Q: What is the target, and where does the binder sit?

A: The target is 3-deoxy-8-phosphooctulonate synthase from Bacteroidota, possibly just one domain of it. The site is mostly loops, with a few helix and strand residues, and mixes aromatic, polar and charged side chains.

Q: The target's sequence is MELNGFFLISGPCVIESEKLCMEIAERLCSLTAKYDLPLIFKSSYRKENRTRVDSFTGIGDRNGLEILQTIKQYYGIRVTTDVHTPNEALMAAEYGIDIIQIPAFLCRQTSLLKAAAQTGKMVNVKKGQFLAPDQMRFVVEKLLQFGATKDKIILTERGTQFGYSDLIFDVRSIPKMKKLGVPVVLDITHSLQIPNQERGIAGGEPELIGSMAAAGVACGVDGIFVETHPRPQEALSDGSNMLNLSKMEDLIRTIIALRQTYISIHKETNISFK

The starting design, a 72-residue minibinder, is DDELLEEFIDEFGIDVDEISVEDFIELAFVFLGFDEDDGDDLRKFMEVIEYFGDQDDDFDIEEVFSKILKLR

The two are predicted to dock like this:
Amino acid sequence: MELNGFFLISGPCVIESEKLCMEIAERLCSLTAKYDLPLIFKSSYRKENRTRVDSFTGIGDRNGLEILQTIKQYYGIRVTTDVHTPNEALMAAEYGIDIIQIPAFLCRQTSLLKAAAQTGKMVNVKKGQFLAPDQMRFVVEKLLQFGATKDKIILTERGTQFGYSDLIFDVRSIPKMKKLGVPVVLDITHSLQIPNQERGIAGGEPELIGSMAAAGVACGVDGIFVETHPRPQEALSDGSNMLNLSKMEDLIRTIIALRQTYISIHKETNISFK
Amino acid sequence: DDELLEEFIDEFGIDVDEISVEDFIELAFVFLGFDEDDGDDLRKFMEVIEYFGDQDDDFDIEEVFSKILKLR
Repeated sequence: MELNGFFLISGPCVIESEKLCMEIAERLCSLTAKYDLPLIFKSSYRKENRTRVDSFTGIGDRNGLEILQTIKQYYGIRVTTDVHTPNEALMAAEYGIDIIQIPAFLCRQTSLLKAAAQTGKMVNVKKGQFLAPDQMRFVVEKLLQFGATKDKIILTERGTQFGYSDLIFDVRSIPKMKKLGVPVVLDITHSLQIPNQERGIAGGEPELIGSMAAAGVACGVDGIFVETHPRPQEALSDGSNMLNLSKMEDLIRTIIALRQTYISIHKETNISFK
Repeated sequence: DDELLEEFIDEFGIDVDEISVEDFIELAFVFLGFDEDDGDDLRKFMEVIEYFGDQDDDFDIEEVFSKILKLR
């Protein structure tokens, strides 16, 4: 009620093990239940599955999708993962993935969008860092042409290229993409990524994650995407960019309070600056 | 590298006779491990799009793939 369809997409960057994924899922489910915040669990299975494990073991390549399926069944939550080829979209759907995420570099790829739409699953398309927000209308139109309906499409803002090797949050992207009639999510972790990750000072600015979340909620995002890990310094991928799981409750409290304020303001004032 | 190019084509199911140069570039960057979250990799992507998108009357998949591979 109070959140008007607002939701959280969260989880570790990559699936490291079933034990770790279950630890994270347990905490996220507990926190989101406490605050009545819908949760979608996200983790990438691709890096382990695409290292030639399928050609070497076969069984190892499928472990990630099976882990996500187990989390879905055990906690009764929806799960999401990114895919890179039409066959990966089909396989993810077969393993019960609820939301097929399209990577930002591939957001225009017709064959991938078609395969994702034809699974009948929800599709979350990350906006390419090189696209103007209005260009995402063509992505939505392709998905609709291939059989998706607007209630099955999510668009995710994840930072816009600015100058040499930097990303900014183009706040205009939120209202512009919302005009397309689909939910819009802000990825607050990847939007803060700074190029040249070998320099720890320039590699990430986690102190800004609260400011990024606040900006997104104020602009009217329908959800927040945030990657998290209980021990980021031990993570196998993107450790410096993930939110420490110990900080997740503070983030959830912040975005909920801001979302309630956003709803209150827009319900009671009917302000237009046109 | 012919072997790597064949693997790329097979993995993404590319129809070499029908694919646009822009689509080929996008897929090649992902296949070759460029990180969409890396500003340098994004800059390289934009440079390749500009190089082949405006001035190339022909699309040579081996030439485009080789150029991208050299950026790794």

What kind of evidence do we have?

A: Every structure and outcome here is a computed prediction, with nothing measured in a lab. Each step is compared with the baseline, the best design so far.

Q: Does D23M+E36G weaken or strengthen the association with the target?

A: It is predicted to weaken it greatly. In the baseline, binder Asp23 hydrogen-bonds to target Gln109. Binder Glu36 lies along target Pro103, Ala104 and Phe105, hydrogen-bonding to the backbone of the latter two and, through its own backbone, to target Gln129. Both carboxylates disappear, and the variant cannot be placed reliably.

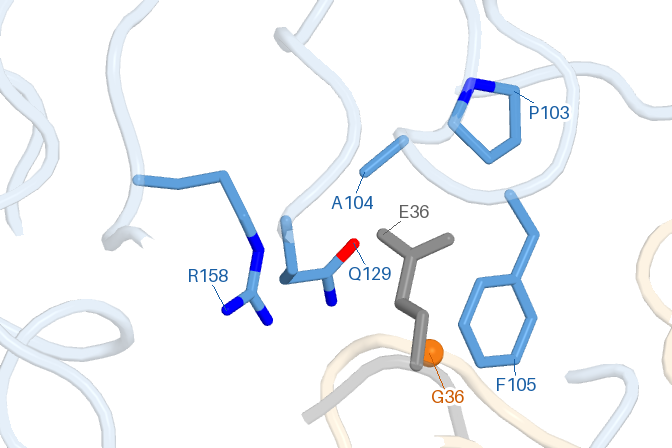
E36G near target Pro103, Ala104, Phe105 and Gln129, with the old side chain gray, the new one orange and target residues blue. Here and below, any dashes link polar atoms that lie close in one sampled model; the text counts only contacts that most of the models share.

Q: Any binding benefit from F12H+E36K?

A: None, it is a large predicted liability. Binder Phe12, which rests against target Thr85, becomes more polar. Lysine at 36 reverses the charge and cannot accept hydrogen bonds from backbone NH groups as glutamate can. No dependable binding position emerges.

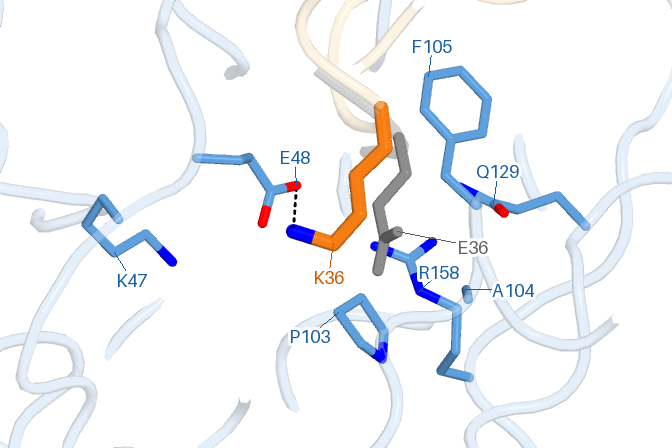
E36K near target Lys47, Ala104, Phe105 and Arg158.

Q: Would E7Y+G39R hurt the binder's grip?

A: Yes, predicted binding falls sharply and the placement becomes uncertain. Binder Glu7 has no lasting contact and Gly39 only grazes target Pro195, so lost contacts explain little. Arginine may be too large for glycine's place at the interface.

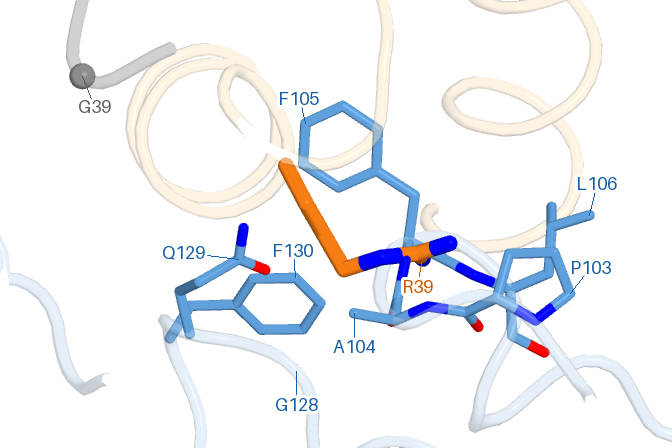
G39R overlaid on the baseline pose, near target Phe105, Gln129 and Phe130.

Q: What does E11Q+D23P+E36K do to complex formation?

A: It is predicted to be strongly disfavoured, with no reliable arrangement. Binder Glu11 gives up the charge behind its salt bridge to target Arg50, proline may distort the second helix, and Glu36 again becomes lysine. Any of these could contribute.

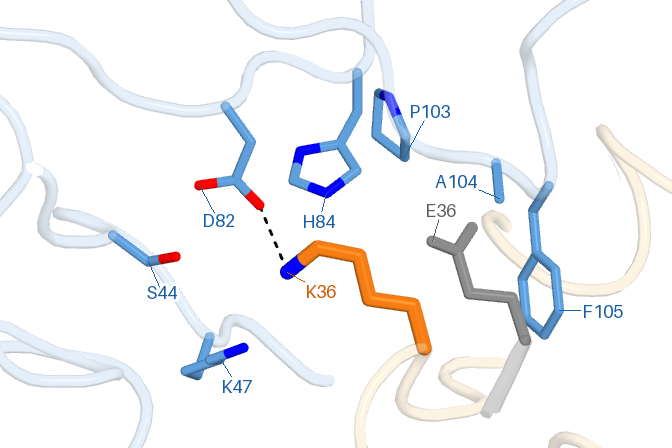
E36K near target Lys47, Asp82, His84 and Phe105.

Q: How does V30F+L42Q change affinity?

A: The prediction is that it lowers it, leaving the binder's position in doubt. Binder Val30 nestles against target His84, Phe105 and Leu106, where phenylalanine may be too bulky. Binder Leu42 meets target Phe105, Gln129, Gln161 and Leu167, a partly greasy surface that may suit glutamine less.

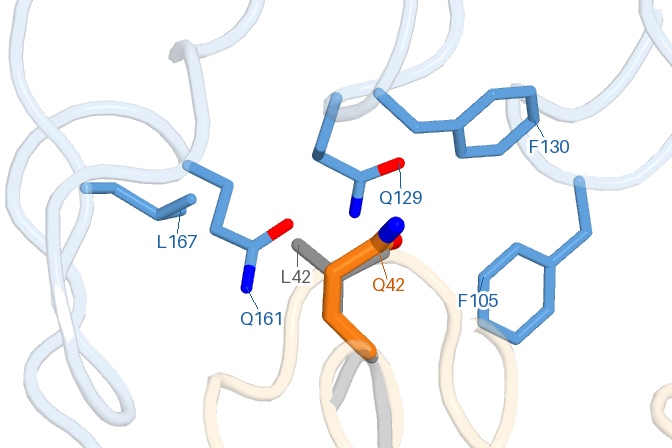
L42Q overlaid on the baseline pose, near target Phe105, Gln129, Gln161 and Leu167.

Q: True or false: F12M+E36D+F45A would outperform the baseline.

A: False, it is predicted to underperform, though it keeps a defined pose. Binder Asp36 still bonds to the backbone of target Ala104 and Phe105, suggesting that a carboxylate suits this spot, but the shorter side chain loses Pro103. Binder Met12 lets go of target Thr85, and Ala45 touches target Phe105 where Phe45 met Phe130.

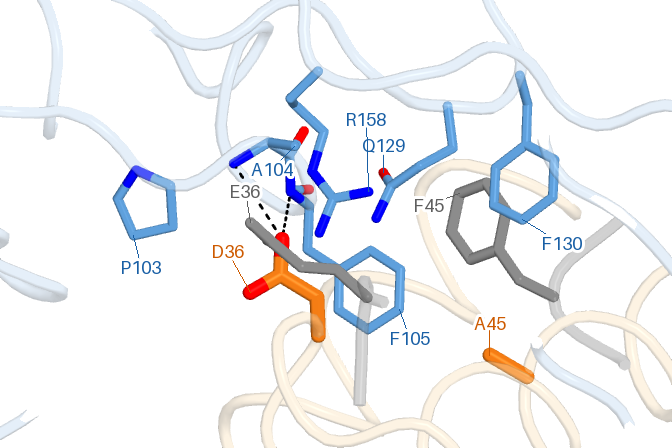
E36D+F45A near target Ala104, Phe105, Phe130 and Arg158.

Q: Does D40F+K70S weaken or strengthen the association?

A: It weakens the modelled association greatly, and no trustworthy pose remains. Binder Asp40 only brushes target Pro195, and Lys70 has no persistent contact. The contacts don't explain this result.

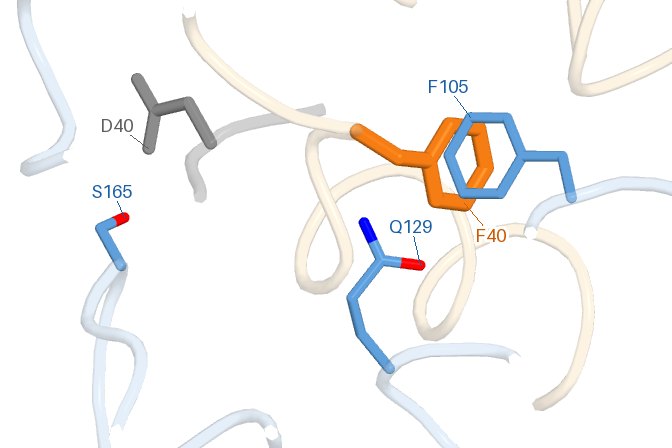
D40F overlaid on the baseline pose, near target Phe105, Gln129 and Ser165.

Q: Any benefit from L27V+V30I?

A: None, it is a predicted liability. Binder Val27 still meets target Gln109, and Ile30 keeps target His84, Phe105 and Leu106. With the same partners, the cause is unclear, though valine does favour a helix less than leucine does.

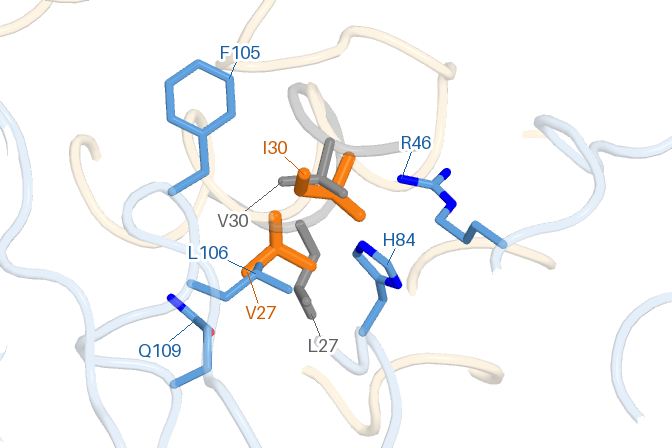
L27V+V30I near target His84, Phe105, Leu106 and Gln109.

Q: Would E36L+D37S hurt the grip?

A: Yes, badly, by the prediction, and the binder has no convincing placement. Leucine's side chain cannot make the hydrogen bonds of binder Glu36. Binder Asp37 forms a salt bridge with target Arg158 and a hydrogen bond with His190, and neutral serine cannot supply that charge.

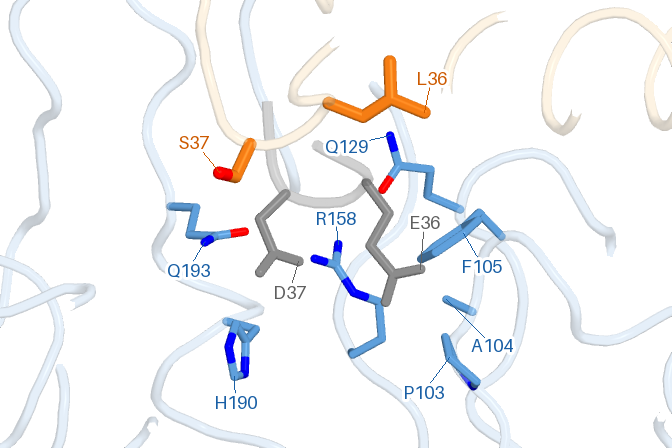
E36L+D37S near target Ala104, Phe105, Arg158 and His190.

Q: What does V30I+E36N+D40H do to complex formation?

A: It is predicted to be strongly disfavoured, again without a reliable pose. Asparagine at binder position 36 resembles the aspartate that kept a pose earlier, but is uncharged. That hints that charge matters here, although the accompanying replacements differ.

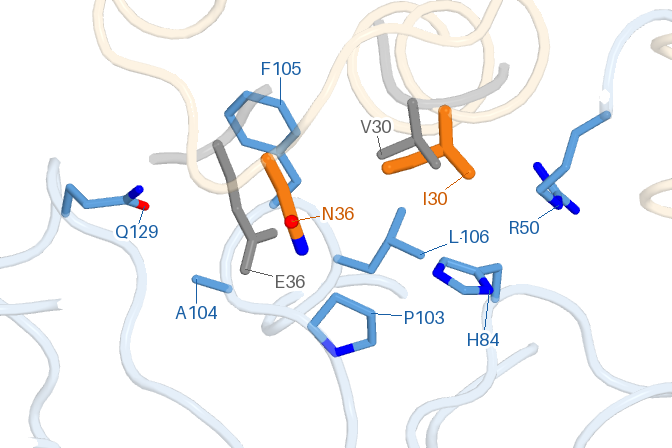
V30I+E36N near target His84, Ala104, Phe105 and Leu106.

Q: How does L27A+L42I+F45L change affinity?

A: It raises predicted affinity greatly, and this becomes the baseline. Binder Ile42 keeps leucine's partners, Leu45 reaches target Phe105 as well as Phe130, and Ala27 only skims target Leu106 and Gln109. Elsewhere, binder Phe12 gains target Leu106 and a backbone hydrogen bond to Ser111, while binder Asp23 now bonds to target Gln109 through its backbone. Smaller side chains may let the helices settle closer, but no single replacement can take the credit.

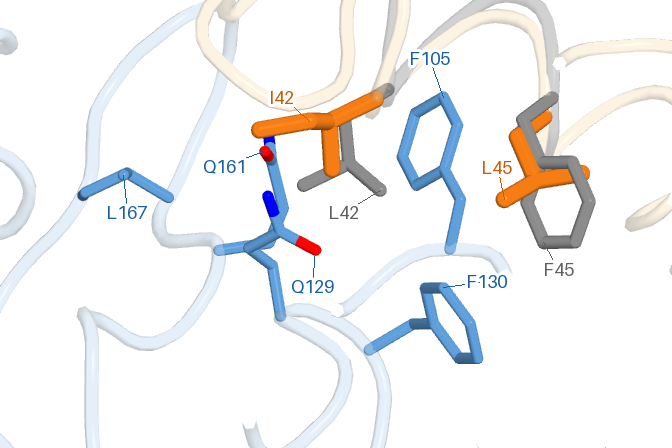
L42I+F45L near target Phe105, Gln129, Phe130 and Gln161.

Q: True or false: I19L+F29W+I42L would outperform this baseline.

A: False, it is predicted to fall far short. Binder Leu19 leans more on target Gln109 and Trp29 keeps target Phe105, but Leu42 retains only Phe105. Binder Glu36 also loses target Pro103 and its bond to Ala104. Leucine at 42 reaches more widely in the starting design, so the bulkier tryptophan may be shifting the fit.

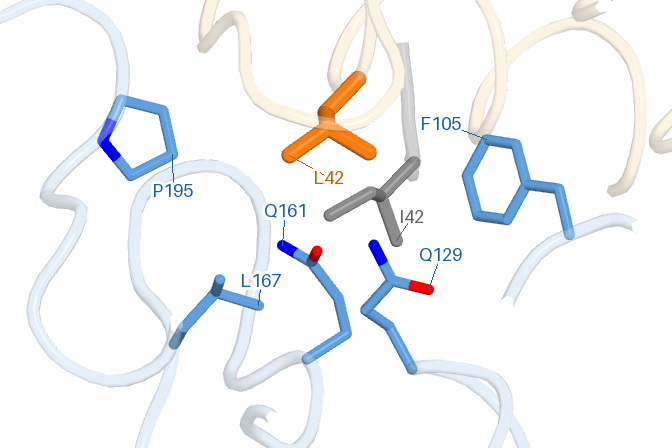
I42L near target Phe105, Gln129, Gln161 and Leu167.

Q: Does G13Q+D23Y weaken or strengthen the association?

A: It is predicted to strengthen it, and both replacements join the baseline. Binder Gly13 only grazes target Ser111, whereas Gln13 makes a backbone hydrogen bond to it and rests against target Pro86. Binder Tyr23 keeps the backbone bond to target Gln109 and lies against Arg108, a common partner for aromatic rings. Binder Glu22 gains a salt bridge to that arginine. These gains seem to outweigh binder Asp37 losing its hydrogen bond to target His190.

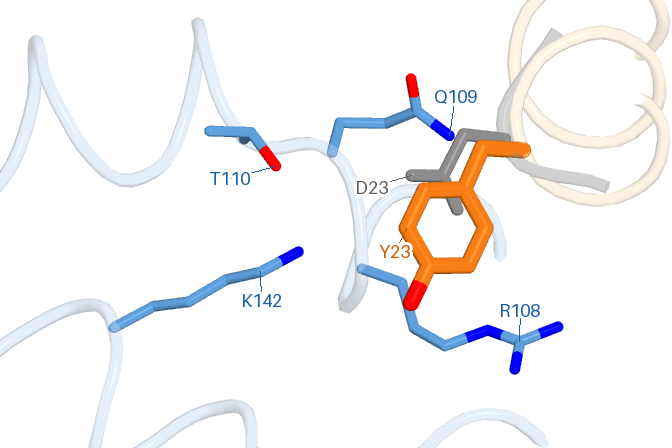
D23Y near target Arg108, Gln109 and Lys142.

Q: Any benefit from E11K+Q13N+L45Q?

A: None, predicted binding is worse. Binder Glu11 has only faint contacts by now, but lysine puts a positive charge near target Arg46. Binder Asn13 keeps target Pro86 without the Ser111 bond, and polar Gln45 loses target Phe130. New hydrogen bonds from binder Tyr23 to target Lys142 and binder Glu26 to target Gln109 evidently don't compensate.

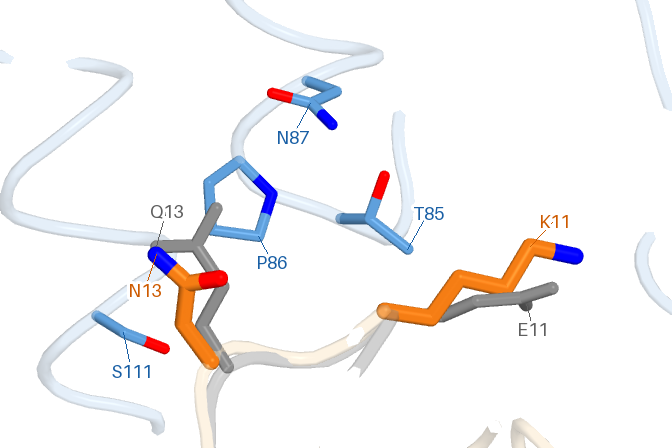
E11K+Q13N near target Thr85, Pro86 and Ser111.

Q: Would F12Q+Q13T+D38Y hurt the grip?

A: Yes, the modelled grip weakens. Binder Gln12 hydrogen-bonds to the backbone of target His84 but gives up phenylalanine's packing with Thr85 and Leu106. Binder Thr13 hardly reaches target Pro86 or Ser111. Binder Tyr38 finds target Gly200 where aspartate had no stable partner, apparently too little to offset the losses.

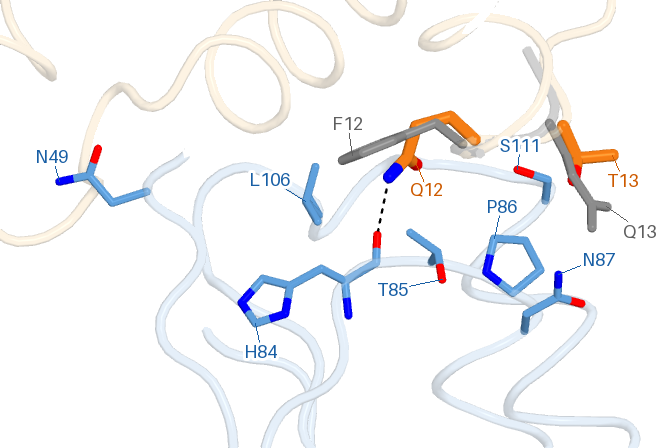
F12Q+Q13T near target His84, Thr85, Pro86, Leu106 and Ser111.

Q: What does L4T+D35F do to complex formation?

A: It is predicted to be disfavoured. Neither residue at binder position 4 holds a contact, and position 35 only brushes target Phe105 either way. The contacts offer no explanation.

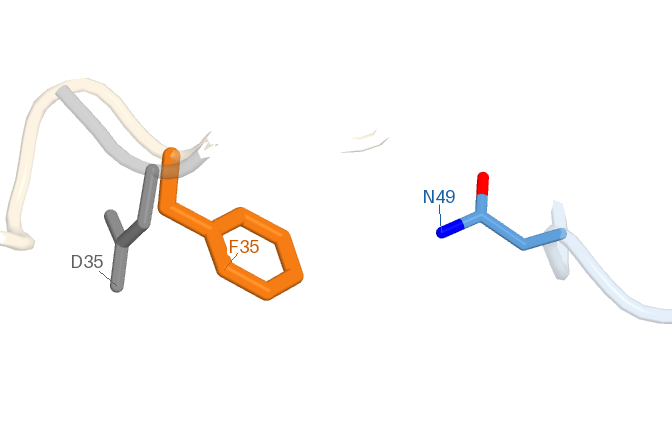
D35F near target Asn49.

Q: Which design is best overall?

A: The one carrying G13Q+D23Y+L27A+L42I+F45L. It is predicted to bind far better than the start, with a confidently modelled interface.

Its sequence is DDELLEEFIDEFQIDVDEISVEYFIEAAFVFLGFDEDDGDDIRKLMEVIEYFGDQDDDFDIEEVFSKILKLR

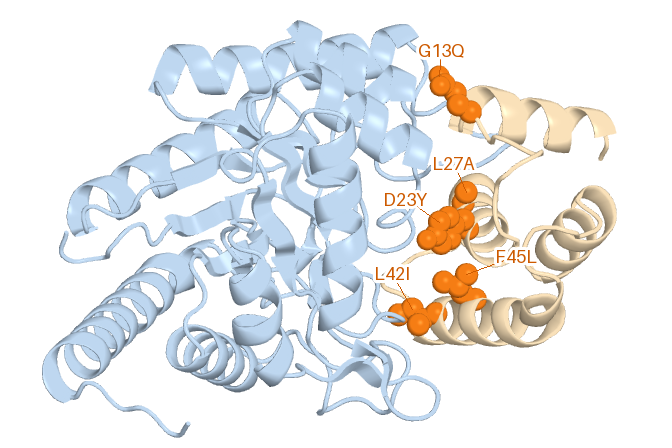
The final complex, with the target pale blue, the binder pale orange and side chains that differ from the start as orange spheres.

Q: What does this target want from a binder?

A: The predictions favour hydrophobic cover for target Phe105, Leu106 and Phe130, supplied by binder Phe29, Val30, Ile42, Leu45 and Met46. They favour acids beside it: binder Glu36 for the backbone of target Ala104 and Phe105, binder Asp37 for target Arg158, and binder Glu22 and Glu26 for target Arg108. Binder Tyr23 adds a ring against that arginine, while Phe12 and Gln13 cover target Thr85 and Pro86 and bond to Ser111. A small residue at binder position 27 accompanies the largest gain.

They disfavour replacing binder Glu36, polar residues at binder positions 12, 42 and 45, and extra bulk at 29, 30, 39 and 40. Every step combines replacements, so these preferences are inferred from groups of changes.